Mutating a nanobody against a Catenuloplanes CdiI domain protein

The surface covered by this nanobody lay on a CdiI immunity protein domain-containing protein from Catenuloplanes. It was made of helices and neighbouring loops, with a mixture of aromatic, small and charged residues. All structures and outcomes described here came from computation, so they are plausible predictions that no experiment has checked.

Target sequence: MDREEMRAHFTERLRTWREEIMTKPDWEAVRDFMGEFVHDWGGEDEFRAELHRAMRPDPWRMGYLLRSFEAFMADPPRDGTLAWLVEGYGNWGVDYGTDEKYIEILGYLLRILREEYAAVEAERQACG

Starting nanobody: EVQLVESGGGLVQAGGSLRLSCVASGITLRGNLLAWYRQPPGNERDWVATIDEKRAAYADSVKGRFTVSRDNAKNTLYLQMNSLEPEDTATYYCWDHNRKIWGQGTLVTVSS

This is the structural model for those sequences.
Amino acid sequence: MDREEMRAHFTERLRTWREEIMTKPDWEAVRDFMGEFVHDWGGEDEFRAELHRAMRPDPWRMGYLLRSFEAFMADPPRDGTLAWLVEGYGNWGVDYGTDEKYIEILGYLLRILREEYAAVEAERQACG
Amino acid sequence: EVQLVESGGGLVQAGGSLRLSCVASGITLRGNLLAWYRQPPGNERDWVATIDEKRAAYADSVKGRFTVSRDNAKNTLYLQMNSLEPEDTATYYCWDHNRKIWGQGTLVTVSS
Repeated sequence: MDREEMRAHFTERLRTWREEIMTKPDWEAVRDFMGEFVHDWGGEDEFRAELHRAMRPDPWRMGYLLRSFEAFMADPPRDGTLAWLVEGYGNWGVDYGTDEKYIEILGYLLRILREEYAAVEAERQACG
Repeated sequence: EVQLVESGGGLVQAGGSLRLSCVASGITLRGNLLAWYRQPPGNERDWVATIDEKRAAYADSVKGRFTVSRDNAKNTLYLQMNSLEPEDTATYYCWDHNRKIWGQGTLVTVSS
């Protein structure tokens, strides 16, 4: 396989993998986000540092996560999914939990995700 | 034909226990996001518990008393209900979030 054939092969595999990810429901991206970045919450500074570290090597993944999270929050379900995401996967206890409180928590996390994504993208453009 | 069928409901005294089952046919539950809901008489359907392959979460009103579990080999979702209270009286439904299907419900009545 020559160099052009190898590049075409890897490009097609990456395209296929990305297509498979994009067929998943938005709550799966938010679930994985909560489990990876929020479950062991050590405060906002640590959270920002973890997001920044995750974004540098894999900007496509983190951009996809941001878009999925934004789409999810555009019409949040009122069926217990928010409680499951926040308390189950995020390990974030909420006294007298309501969907409104869960939306506020998720909105706060999404704001920080958006800020860190923009900061990493600005760094990339300045260097390149 | 795809369906979820709940069973195990009945009449129980306060302080008692029940175990509900939700058996799927026509689909596999493996890998799916599954939940229990309940509808008290004259009220809206309330979330009870949710489980995927790794983690579960519970409504505040049932934490420490109810346990959701799954057995993928039997294609079944369970709800173990301990220390039952009259306020737990409701029709209990299982939900498969991936397939967007409800079961038909099983009635639990807790007498004081």

Residues are numbered sequentially along each chain, not by an antibody scheme. At the start, the binder's CDR loops met target W27, H39, W84 and Y89, while its framework reached target D79, G80, A83 and E87. Each trial made one mutation in the template, meaning the best design so far, and was compared with it.

1. D52N replaced a CDR2 aspartate that lay against target W84 and Y89 and hydrogen-bonded to Y89. The variant ranked lower, and the template stayed. No reliable pose emerged for it. Asparagine has nearly the same shape as aspartate, so the charge or hydrogen-bond accepting ability of the carboxylate may have mattered.

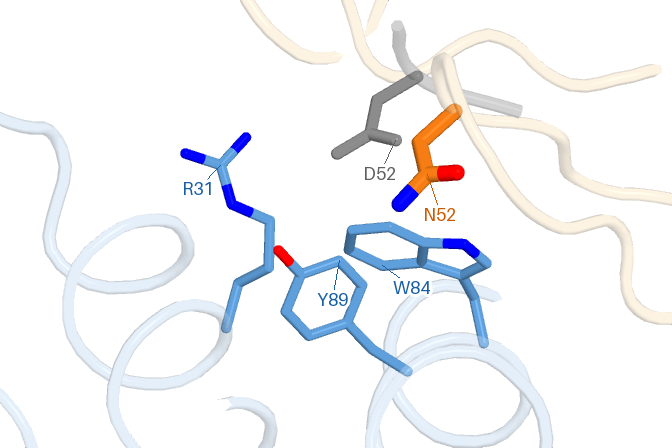
D52N is shown with the old side chain in gray, the new one in orange, and target R31, W84 and Y89 in blue. In every panel, a dashed line is a polar contact in that particular model; only those that persist from model to model count as bonds in the text.

2. G31N added a side chain at a CDR1 position that had no steady contact with the target. The ranking was about the same, and glycine was retained. The asparagine found no lasting partner either. Elsewhere, binder D60 gained a hydrogen bond to the backbone of target Y96, without evident benefit.

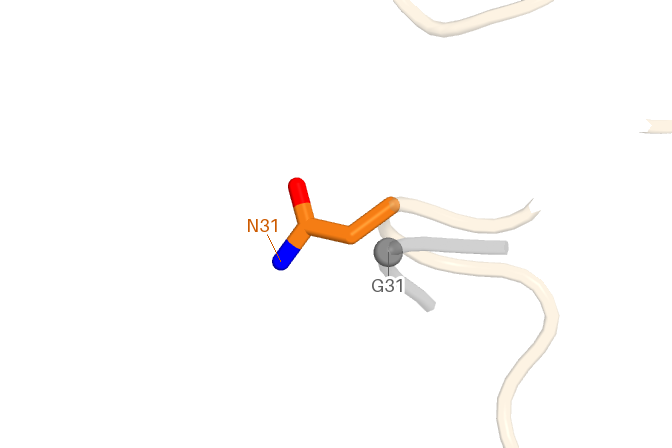
G31N is shown, with no target residue near enough to draw.

3. T50I changed a CDR2 threonine that rested on target W84. This was a far better predicted binder and became the template. Isoleucine kept that contact and also reached target G80. Both side chains branch at the beta carbon, but isoleucine is larger and has no hydroxyl, so it probably filled the space beside the tryptophan with a more suitable nonpolar surface.

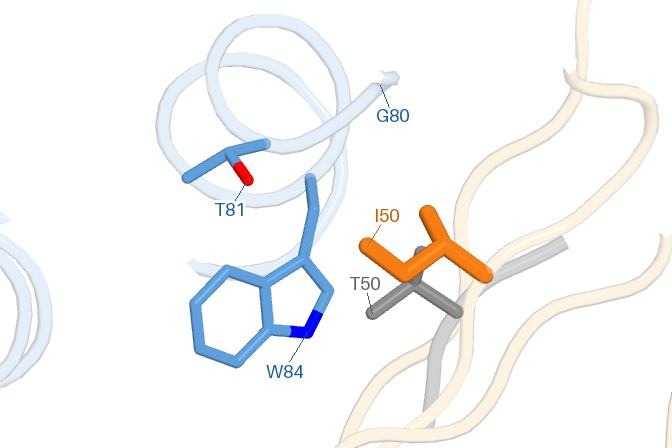
T50I is shown with target G80, T81 and W84.

4. I50K put lysine in place of the isoleucine lying against target G80 and W84. It ranked far lower and was discarded. The variant could not be placed on the target with confidence. A likely reason is that a long, charged side chain is costly to bury in a close nonpolar contact.

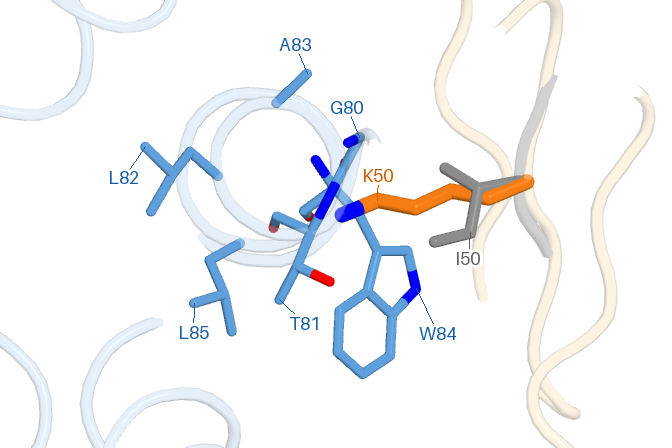
I50K is laid onto the template's pose, with target G80, T81, L82, A83, W84 and L85.

5. R55Y replaced a CDR2 arginine that, in this template, touched target G88 and Y89 and had a backbone hydrogen bond with target W84. The variant was superior by the score and was carried forward. Tyrosine no longer made that bond, but it kept the G88 and Y89 contacts, lay against target H39 and hydrogen-bonded to it. Binder D52 also gained a hydrogen bond to target W84, and binder K54 met target Y89. A rigid ring with a polar tip probably suited this aromatic part of the surface.

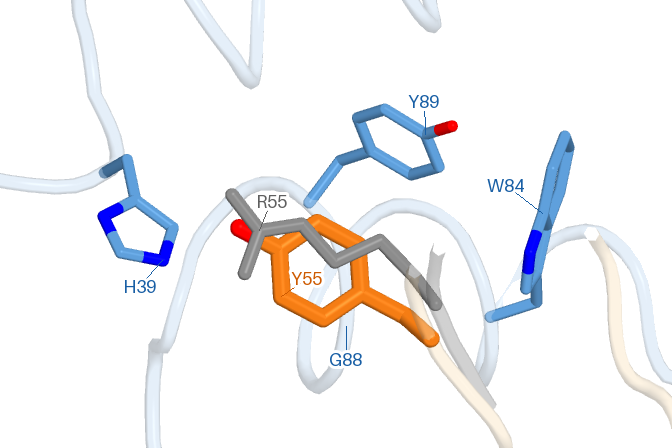
R55Y is shown with target H39, W84, G88 and Y89.

6. I50G removed the CDR2 side chain that covered target G80 and W84. The result was a far poorer predicted binder, so isoleucine stayed. There was no dependable pose to inspect, but glycine presumably left a gap beside the tryptophan and may have loosened the binder's backbone.

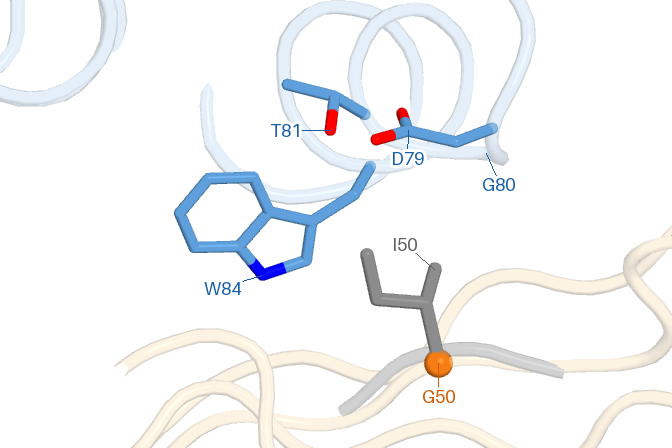
I50G is laid onto the template's pose, with target D79, G80, T81 and W84.

7. L33V shortened a CDR1 leucine that sat against target W27 and W84. It ranked lower and was not kept. The nanobody was modelled in a different pose, where valine only grazed target F10, L14, W17, R18 and D58. Valine branches close to the backbone and may have lacked the reach to engage the tryptophans at the original site.

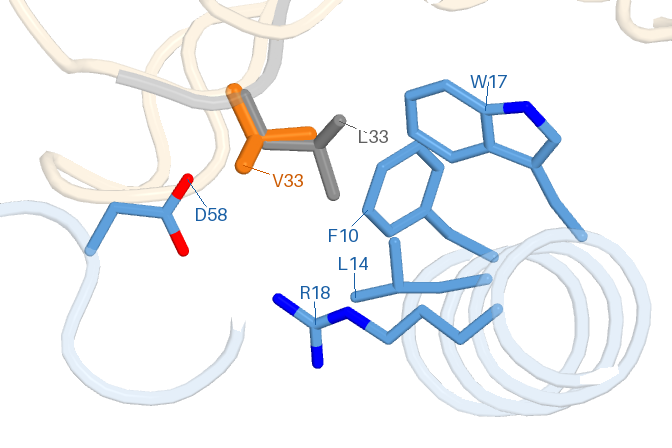
L33V is shown with the old binder laid onto the new pose, beside target F10, L14, W17, R18 and D58.

8. D52R reversed the charge of the CDR2 aspartate, which now touched and hydrogen-bonded to both target W84 and Y89. By the score it was far inferior, and it was dropped. No trustworthy pose was found. Arginine is much longer, and its side chain cannot accept hydrogen bonds from tryptophan or tyrosine. Together with D52N, this suggested a preference for a small, negatively charged acceptor.

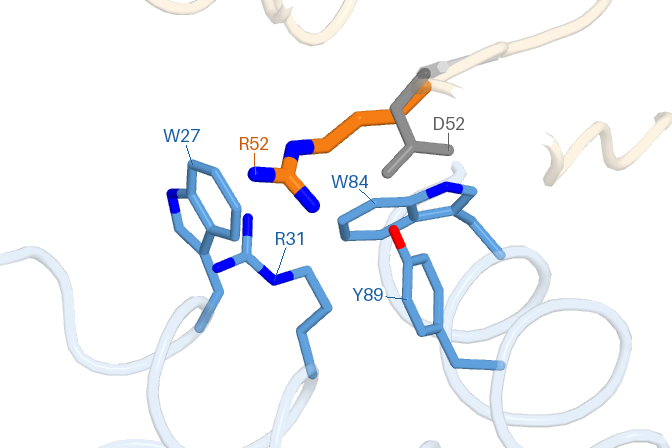
D52R is laid onto the template's pose, with target W27, R31, W84 and Y89.

9. Y55Q exchanged the CDR2 tyrosine that contacted target H39, G88 and Y89 and hydrogen-bonded to H39. The variant ranked far lower, leaving the template as it was. Glutamine still touched G88 and Y89 but lost H39. The bond from binder D52 to target W84 and the contact of binder K54 with target Y89 also disappeared. A flexible amide apparently could not match the ring's reach or its support of neighbouring residues.

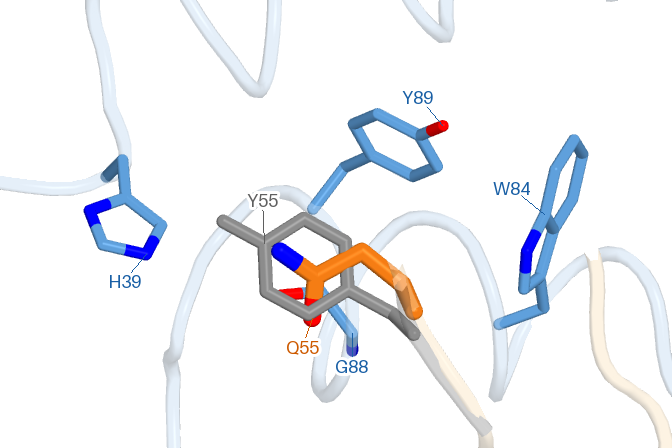
Y55Q is shown with target H39, W84, G88 and Y89.

10. I50N put a polar side chain of similar size where isoleucine met target G80 and W84. This made a far poorer predicted binder, which was set aside. Asparagine touched W84 and hydrogen-bonded to the G80 backbone. Binder Y37 gained a bond to the backbone of target D79, while binder D52 lost its bond to target W84. The new bonds probably did not repay the lost nonpolar packing, since polar groups must give up water to form them.

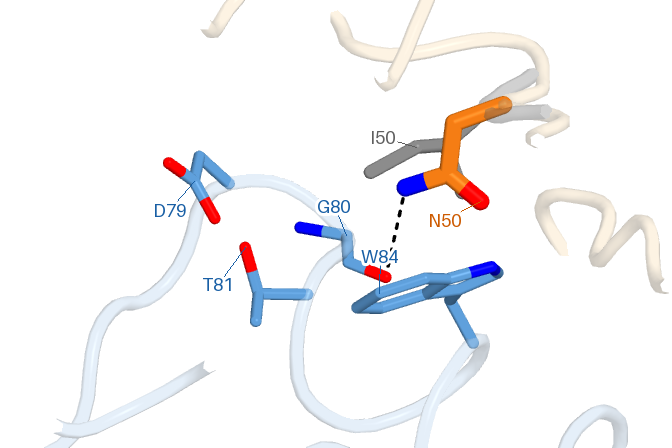
I50N is shown with target D79, G80, T81 and W84.

11. Y55D placed a short acid where tyrosine bonded to target H39 and lay across target H39, G88 and Y89. It was far inferior by the score, and tyrosine remained. The prediction gave no settled pose. Aspartate was probably too short to span these residues, and its charge may have been unwelcome near binder D52.

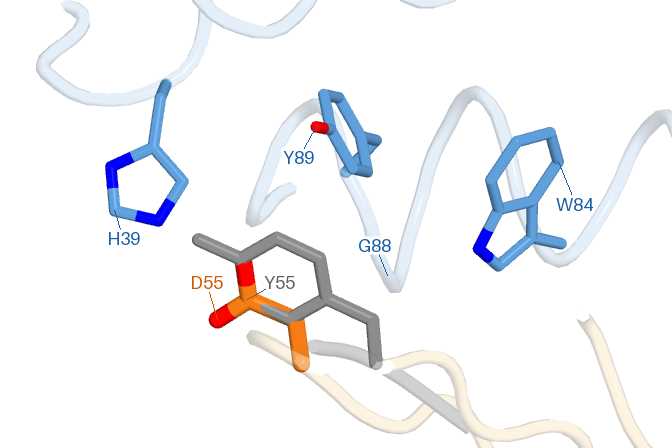
Y55D is shown with target H39, W84, G88 and Y89.

12. L33R introduced a long, charged side chain in place of the CDR1 leucine touching target W27 and W84. The variant ranked higher and became the template. Arginine kept both tryptophan contacts and added a hydrogen bond to target T81, although binder D52 lost its bond to target W84. Its hydrocarbon stem likely stood in for leucine while its tip reached a polar partner. A positive charge can also interact favorably with tryptophan rings.

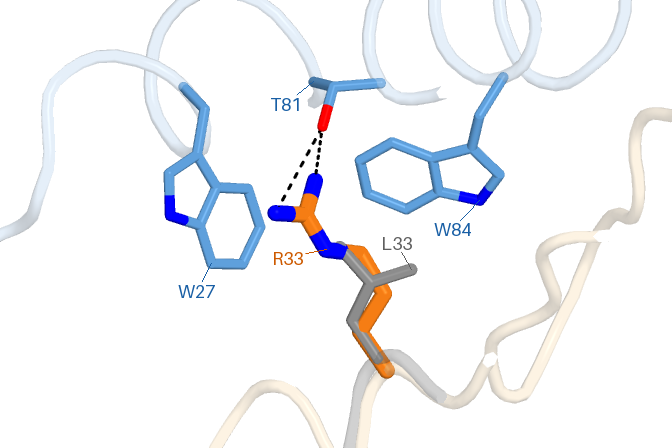
L33R is shown with target W27, T81 and W84.

13. H97Y enlarged a CDR3 histidine that, in this template, only brushed target D79. A better predicted binder resulted, and the mutation was kept. Tyrosine rested against D79 and hydrogen-bonded to its backbone. The longer side chain seems to have closed a gap to this target loop.

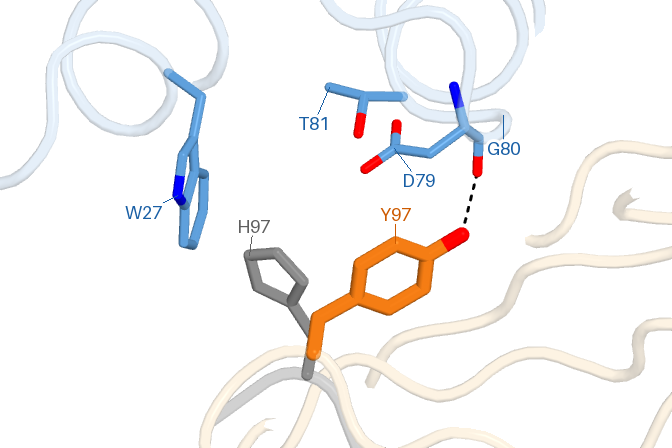
H97Y is shown with target W27, D79, G80 and T81.

14. I50T restored the original threonine where isoleucine contacted target G80 and W84. The reversion ranked lower and was not adopted. Threonine touched only W84, and binder R33 lost its contact with target W27. The extra nonpolar bulk thus appeared useful even after the other mutations, perhaps partly by helping to position the arginine.

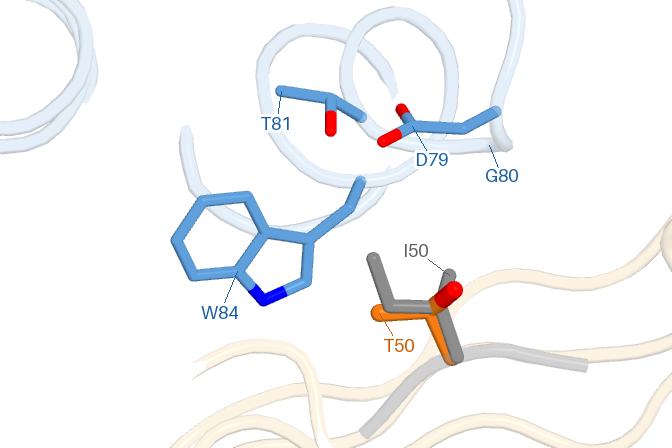
I50T is shown with target D79, G80, T81 and W84.

15. N98L made a hydrophobic residue of a CDR3 asparagine that had no persistent target contact. The variant was roughly level with the template, which was retained. Leucine did not engage the target either, so its nonpolar surface presumably had nothing to contribute.

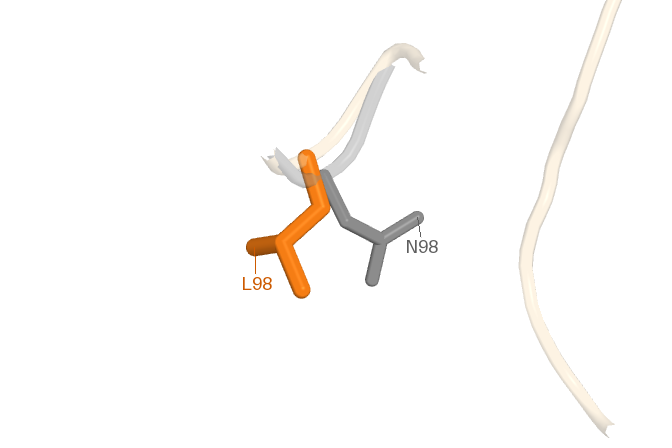
N98L is shown, with no target residue near enough to draw.

16. R33H replaced the CDR1 arginine that lay against target W27 and W84 and bonded to target T81. It ranked far lower, so arginine stayed. Histidine kept only the W84 contact. Its compact ring probably could not extend to the other partners.

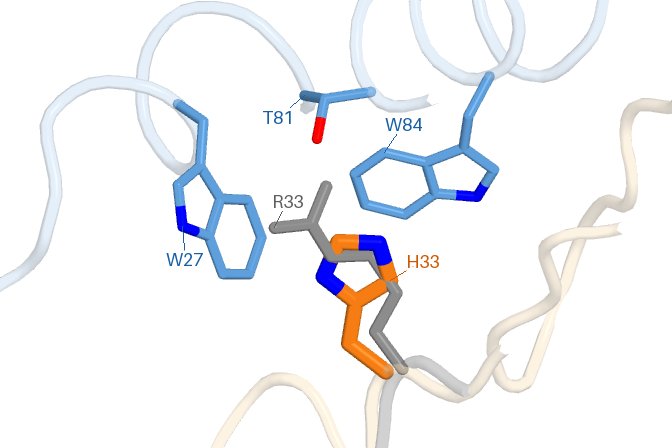
R33H is shown with target W27, T81 and W84.

17. R99N removed a positive charge from a CDR3 position with no stable contact to the target. Predicted binding was essentially unchanged, and the mutation was not carried forward. Asparagine likewise made no steady contact, suggesting that this position lay outside the working interface.

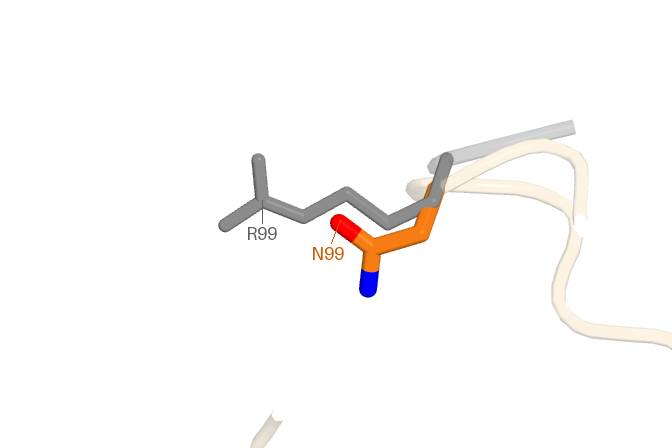
R99N is shown, with no target residue near enough to draw.

18. R33I put a branched, nonpolar residue in place of the arginine that spanned target W27 and W84 and bonded to target T81. The variant was far inferior by the score and was rejected. It had no reliable pose. Since leucine had held the site and valine had not, reach and the absence of a branch near the backbone probably mattered more here than hydrophobicity alone.

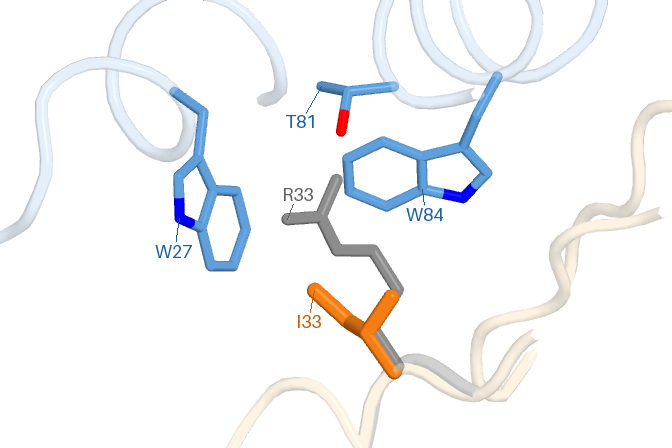
R33I is laid onto the template's pose, with target W27, T81 and W84.

The best design overall was the template established in trial 13, carrying L33R, T50I, R55Y and H97Y. It ranked far higher than the starting nanobody, and its interface was predicted with confidence.

Final nanobody: EVQLVESGGGLVQAGGSLRLSCVASGITLRGNRLAWYRQPPGNERDWVAIIDEKYAAYADSVKGRFTVSRDNAKNTLYLQMNSLEPEDTATYYCWDYNRKIWGQGTLVTVSS

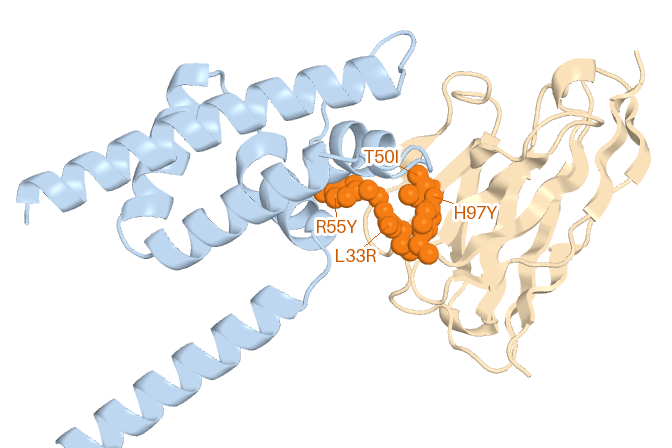
The whole final complex is shown with the target in pale blue, the binder in pale orange and the side chains that differ from the start as orange spheres.

The predictions favored a binder that surrounded target W84 and extended to the aromatic residues and loop nearby. At binder position 50, they preferred nonpolar isoleucine against target G80 and W84. At position 33, they preferred a long arginine that met target W27 and W84 and bonded to T81. Aspartate suited position 52, bonding to target Y89. Tyrosines suited positions 55 and 97, where they combined packing with hydrogen bonds to target H39 and the target D79 backbone, respectively.

The framework also formed part of the modelled interface, although it was never mutated. Binder Y37 and W47 met the region around target D79, binder D60 met target Y96 and G97, and binder K63 formed a salt bridge with target E87. Mutations at binder positions 31, 98 and 99, which lacked steady contacts, made little difference. The predictions argued against glycine or polar and charged residues at 50, short or beta-branched residues at 33, loss of the carboxylate at 52, and replacement of the ring at 55 with a smaller polar side chain.